Side-chain variants of a minibinder against a rubrerythrin family protein

The target was a rubrerythrin family protein from Bacillales.

Target sequence: MDEKQRQRVIRELNRFLRGRYMGIHQYEYLISHAKEPKVRELLQEFQQHAKLGAQKIAKRIQDLGGQAVDGVGVMGELREWMQTFREPPQNSRDILHDALLGENKYGIHFSHRMVAGDLDEESKRIVDTVLEEDQKRVDQLKKQLQLLPTP

Starting binder sequence: MSETELQIVELEAIYEYMAEQDEFRKENGRISIARNKEIIANNPPGSPEAKEGRKKIKEAKEEIKSSKKRLKAKKKKFKELLKELEEKLAQ

Backbone model:
């Protein structure tokens, strides 16, 4: 891989990694609102799994000679909008649904937009592994929502 | 991808998340209304079940109304922020 391609891959992986941190911070927010211990513990488990996924991406960036970002920076107006308009969850159904939305919108969907298809084969394999882990958490969240009583 | 382009993608993801929150609440409200209408129909008018059913329907109607109002406000703000970022991108 030439130096120009290597630098592009590092930039792509860092954009992907920013999305991972958005999801991790979303789990922190939901955990802070979880009153039911079983729900809180599930979200804590999923947050830890997401952190391990972020570490895989950070390691790949480092192995390529890059510097991995260590979080989502200040989003400015987007952060203010989120804080003003994001609906706090009111119950466990909201929390599980909001976690599912976070995985889909900040994890899987955002990641597809960030990855322009310029990754080398090894980096693509690692990204695909992390996205498969995201999908497993999505599938489990859908199952948990289906087990809750109707509103 | 420029920083402005990245911010547009982030904005779209955040809006989609927030809009789906409100849609979920409206759908839960509709399900609750339908379920509680059935409970009322299957119980005596003065029964605790019928009284609770009417209360739940009132709460669901208010939540649906609130969700619609919130979604309208979020959509308005989304359009404003998107316009600002698109103008910045055109520089």

All target–binder complexes were modelled by computer, so both the structures and the binding outcomes were predictions, not measurements.

The edit R35→H left predicted binding about where it was. On the binder's first helix, the arginine had hydrogen-bonded to the backbone of target P151, whereas the histidine rested against the neighbouring T150. One contact with the target's tail apparently replaced another, and the starting design remained the parent.

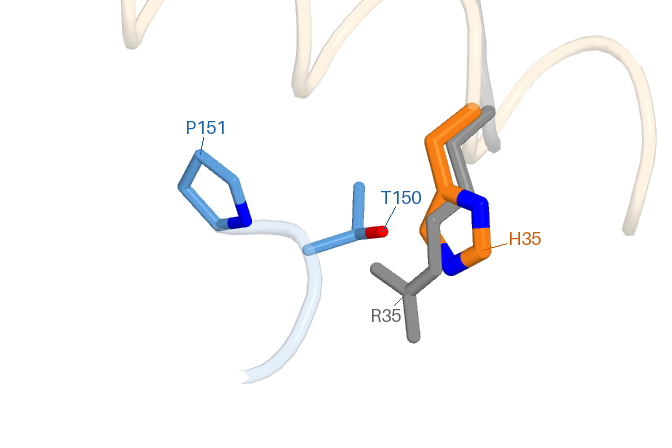
R35→H beside target T150 and P151, with the old side chain in gray, the new one in orange and target residues in blue. Only one of the repeated predictions is pictured each time, with dashes for its possible hydrogen bonds; only those that persist from model to model count as bonds in the text.

Q21→R + R35→H came out ahead in the prediction and became the parent. In the first helix, R21 kept the glutamine's hydrogen bond to the backbone of target E87, formed salt bridges with target E87 and D98, and reached target L101. Because R35→H alone had made little difference, the gain probably came from placing a positive charge between these acidic residues.

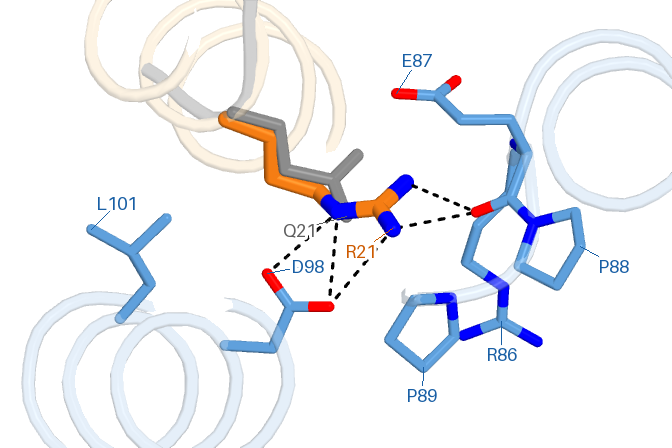
Q21→R among target E87, P88, D98 and L101.

With M18→G + N28→V, computed binding went up, and both first-helix edits were carried forward. Glycine gave up the methionine's contacts with target W81 and F85, while valine kept the asparagine's contact with target P151 and added target R93. A small nonpolar side chain may suit the proline ring and the arginine's aliphatic stem, but neither edit was tested separately.

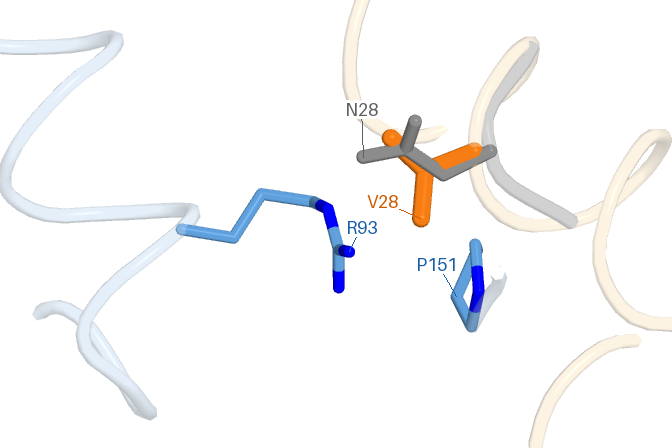
N28→V next to target R93 and P151.

The I31→L mutant scored level with the parent and was not kept. The isoleucine, on the first helix, had touched target P151, and leucine found no lasting partner, which suggested that this contact contributed little.

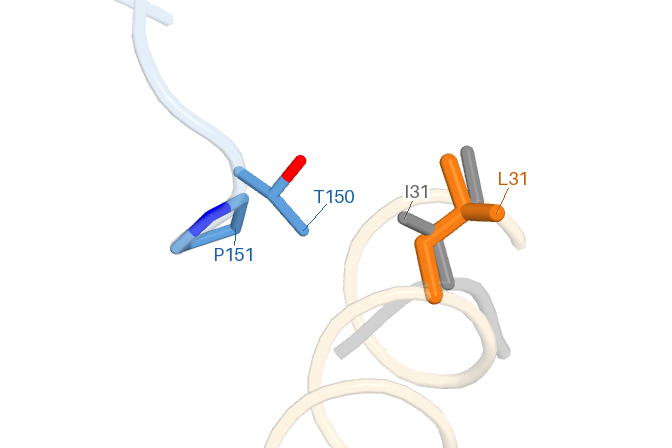
I31→L near target T150 and P151.

E10→S was predicted to strengthen binding, and this mutant became the parent. Early in the first helix, the glutamate had lain against target F110; serine instead hydrogen-bonded to target R18. Binder L6 also settled against R18, and binder M1 gained a backbone hydrogen bond with target R15, although contacts with target M75 and L78 were lost. The benefit may have come from this reseating of the helix end as much as from the serine itself.

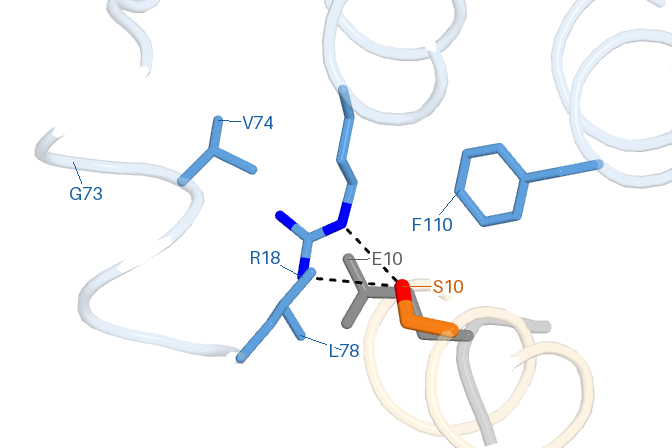
E10→S with target R18, L78 and F110.

Q7→M made no appreciable difference to computed binding, so the parent was retained. The first-helix glutamine had only grazed target W81, while methionine lay against both L78 and W81. Losses elsewhere, including the bond between binder M1 and target R15, may have offset the added nonpolar contact.

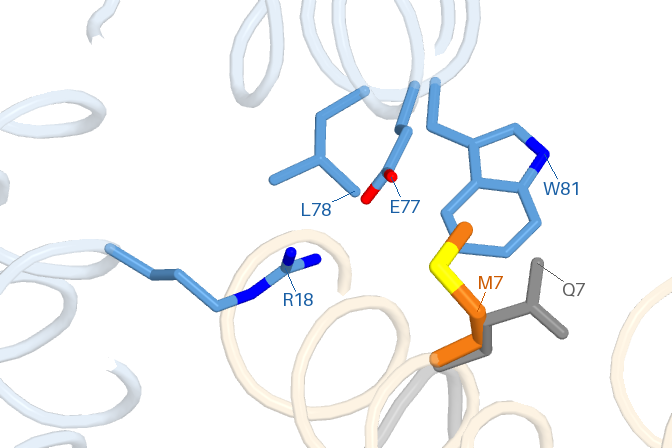
Q7→M beside target E77, L78 and W81.

For H35→F + K77→M, the modelled interaction was essentially unchanged, and neither edit was adopted. Phenylalanine met target T150 as histidine had, and methionine, on the second helix, took over the lysine's contact with target F85. The more hydrophobic side chains thus found no new partners.

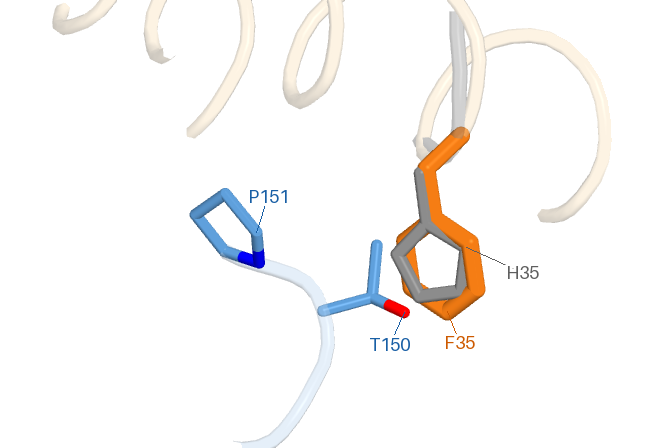
H35→F next to target T150 and P151.

E16→L + K77→I scored below the parent and was set aside. On the first helix, leucine lost the glutamate's contact with target K105 and removed a negative charge from beside that lysine. Isoleucine at 77 kept target F85 and added T84, but its branched side chain is generally less suited to a helix. The hydrogen bond from binder S10 to target R18 also disappeared, and the decline could not be assigned to one edit.

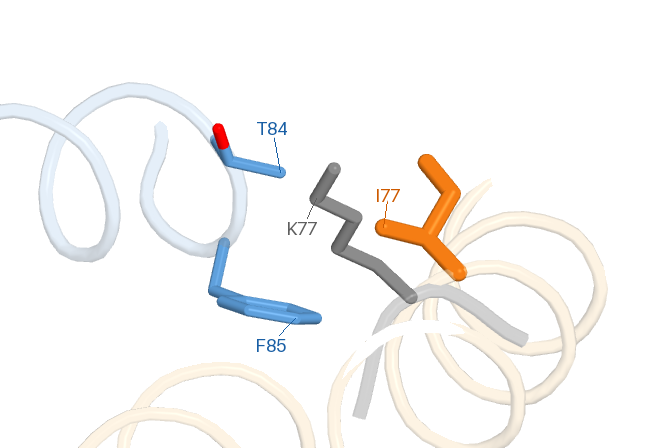
K77→I beside target T84 and F85.

S10→D + R25→N was predicted to weaken binding sharply, and the parent stood. Aspartate turned the serine's hydrogen bond with target R18 into a salt bridge. Farther along the first helix, the short, neutral asparagine hardly reached target D94, with which R25 had formed a salt bridge. Losing that charge pair was a plausible cause, although aspartate is also a poor helix former, and binder M1 lost contacts with target R15 and M114.

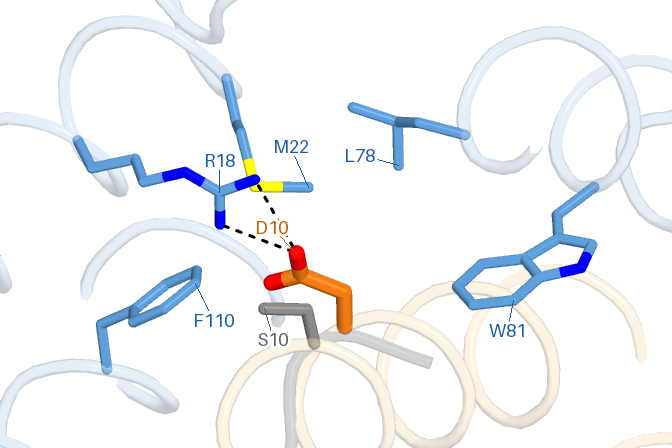
S10→D among target R18, M22, W81 and F110.

Computed binding fell steeply with Y17→F + V28→N, which was also discarded. In the middle of the first helix, phenylalanine occupied much the same site as tyrosine, among target D98, L101, G102 and Y106, but lacked the hydrogen bond to Q26 and the contact with K105. Asparagine at 28 still touched target P151 but no longer R93. Either loss could have mattered, and this mutant alone did not separate them.

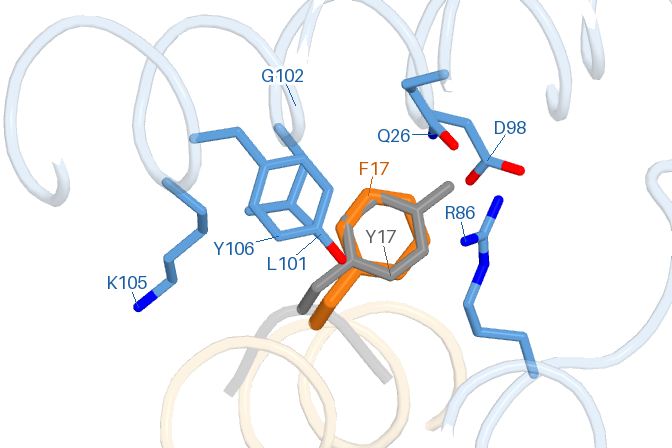
Y17→F among target Q26, D98, L101, K105 and Y106.

The mutant I14→S + E20→R + R70→A came out far behind in the prediction and was dropped. I14, on the first helix, had nestled among target M22, L78, W81, M82, F85 and Y106; serine hydrogen-bonded to the target backbone but, of that cluster, retained only M82 and F85. The charge reversal at 20 broke a salt bridge with target K105, and alanine at 70, on the second helix, removed another with target E87. Lost hydrophobic burial and lost charge pairing probably both contributed, in unknown proportions.

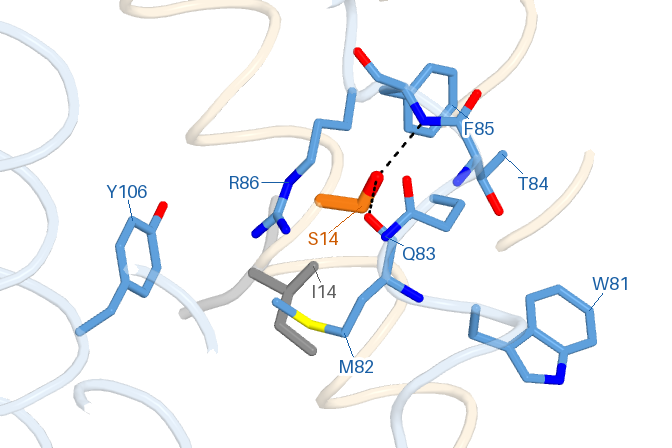
I14→S with target W81, M82, T84, F85 and Y106.

E63→Y + L81→M neither raised nor lowered predicted binding appreciably, and the parent was unchanged. Both second-helix edits added contacts. Tyrosine leaned on target Q90, which the glutamate had only brushed, and hydrogen-bonded to target D94, while methionine reached target W81 as well as F85. These gains may have been cancelled as binder R21 lost close contact with target D98 and L101, and binder F24 with target R93.

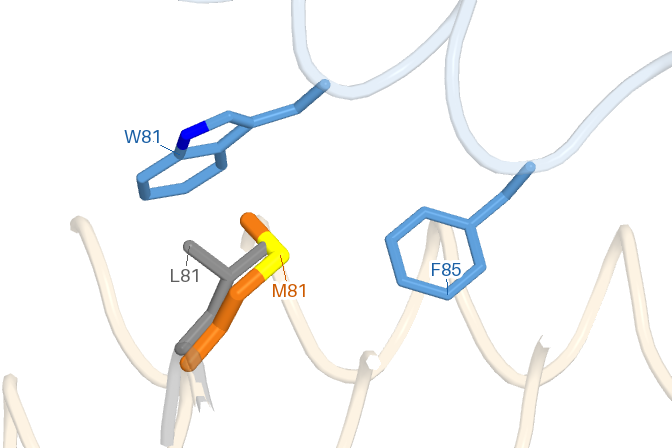
L81→M beside target W81 and F85.

With S10→F + R21→Q + L81→F, the modelled interaction got stronger, and all three edits passed into the parent. F10 exchanged the serine's hydrogen bond for contacts with target R18, V72 and F110. F81 spread across target E80, W81, T84 and F85, where leucine had met only F85. Glutamine at 21 gave up the salt bridges to target E87 and D98 but hydrogen-bonded to D98 and the E87 backbone. Since arginine had earlier appeared preferable there, one or both aromatic rings probably supplied the gain by covering nonpolar surface.

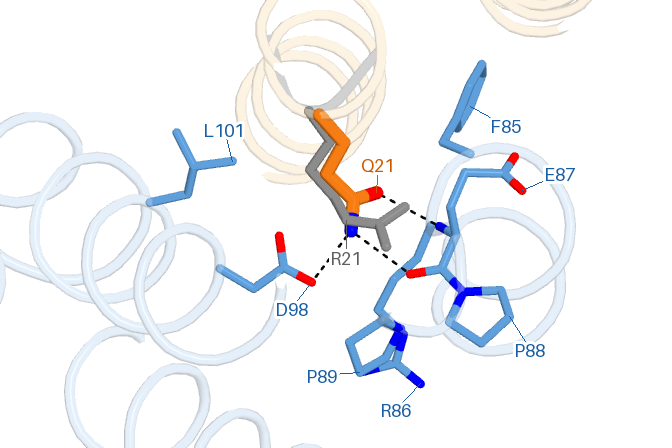
R21→Q among target E87, P88, D98 and L101.

Q7→L scored on a par with the parent and was not carried forward. Leucine kept the contact with target W81 and traded a hydrogen bond to target E77 for a nonpolar contact with V74. As with methionine earlier, a hydrophobic side chain here seemed to offer no net advantage.

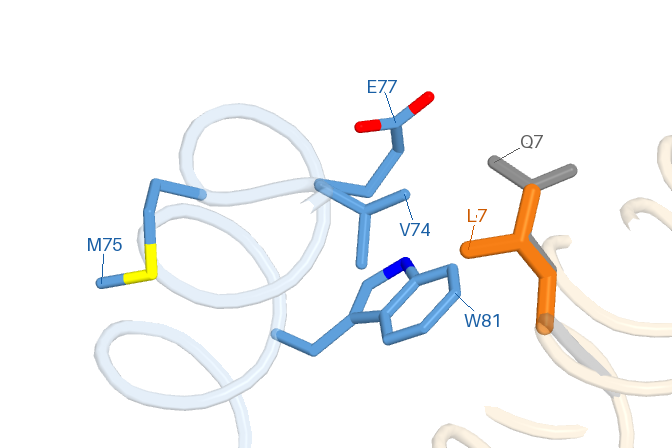
Q7→L near target V74, E77 and W81.

L6→R + Q21→Y made the modelled interaction much weaker and was rejected. Near the start of the first helix, leucine had fitted against target R15, R18 and M114; arginine lost that fit and put a positive charge close to R18. The salt bridge from binder E3 to target R18 also vanished. Tyrosine at 21 hydrogen-bonded to target D94 but gave up the glutamine's bonds to D98 and the E87 backbone. Charge repulsion and the altered hydrogen bonding were both plausible causes.

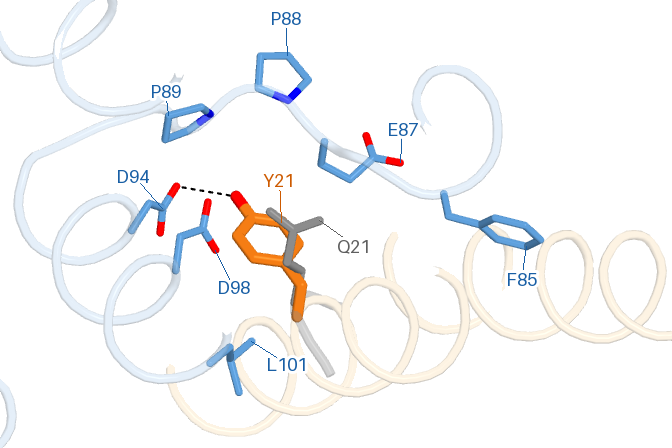
Q21→Y with target E87, D94 and D98.

Computed binding held steady with Y17→F + S32→A + F81→Y, and the parent was kept. F17 stayed in the tyrosine's site without its hydrogen bonds to target Q26 and the D98 backbone. A32, on the first helix, still touched target P151 but lost the bond to its backbone, while Y81 added hydrogen bonds to target E80 and T84. The tolerance of Y17→F here pointed toward V28→N in the earlier steep decline, although the parents differed and the new bonds at 81 could have masked a cost.

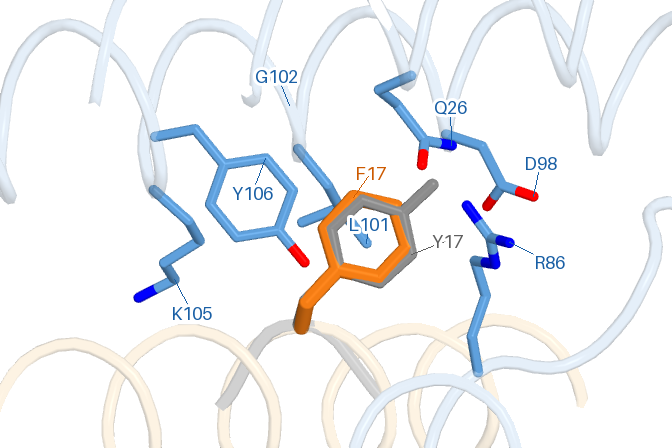
Y17→F among target Q26, R86, D98, G102 and Y106.

F10→E + A13→P + F81→W came out about even with the parent in the prediction and was not adopted. Glutamate lost target V72 but kept F110, touched L78 and formed a salt bridge with R18. Proline added target K105 and F110 to the alanine's contact with Y106, and tryptophan covered the same target residues as F81. Proline usually strains a helix, and glutamate at 10 had earlier scored below serine, so the contacts did not fully explain the even result.

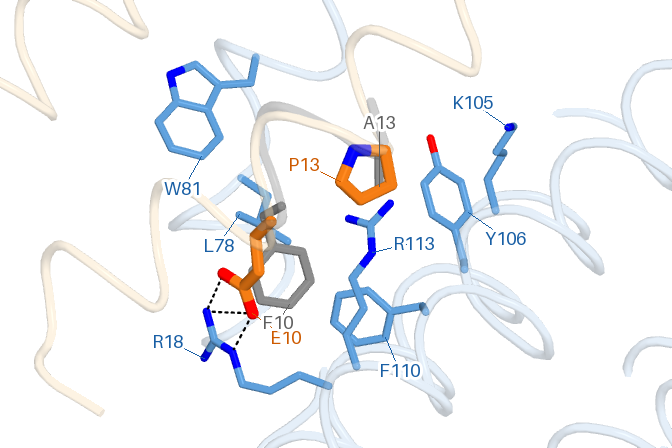
F10→E + A13→P with target R18, L78, K105, Y106 and F110.

The best design overall was the parent established by S10→F + R21→Q + L81→F. It differed from the start by E10→F + M18→G + N28→V + R35→H + L81→F, and it scored far above the start in predicted binding, with a confidently modelled interface.

Final binder sequence: MSETELQIVFLEAIYEYGAEQDEFRKEVGRISIAHNKEIIANNPPGSPEAKEGRKKIKEAKEEIKSSKKRLKAKKKKFKEFLKELEEKLAQ

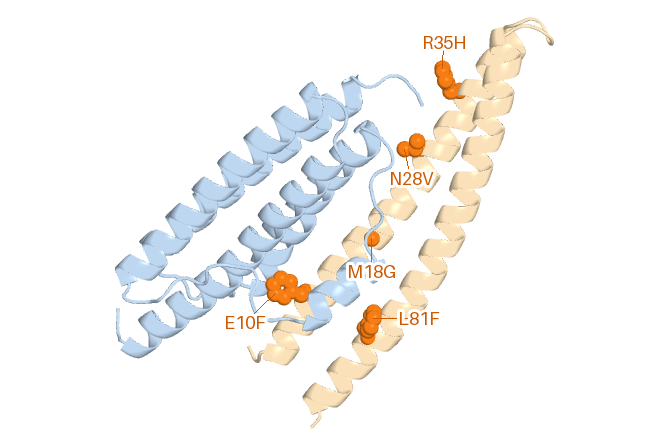
The whole final complex, with the target in pale blue, the binder in pale orange and the side chains that differ from the start as orange spheres.

Taken together, the predictions favored a first helix that laid nonpolar side chains along the target. These were leucine at 6 against target R15, R18 and M114, isoleucine at 14 in the cluster around target W81 and M82, an aromatic ring at 17 beside target G102 and Y106, and valine at 28 against target R93 and P151. On the second helix, an aromatic residue at 81 covered target W81 and F85, with phenylalanine, tyrosine and tryptophan all accommodated. Binder position 10 admitted more than one solution near target R18: serine outscored glutamate, and phenylalanine appeared in the best design.

Around these contacts, the favored designs complemented the target's charges, with binder E16 and E20 facing target K105, binder R25 facing target D94, and binder R70 facing target E87. Arginine or glutamine at 21 linked target E87 and D98. Binder positions 7, 31 and 35 were indifferent to the substitutions tried, and the methionine at 18 was dispensable. The mutants that fell behind all carried several edits, so the cautions remained inferences. The predictions disfavored designs that put a positive charge at 6 beside target R18, placed small polar residues at 14 or 28, put tyrosine at 21, or removed the charged partners of target K105, D94 and E87.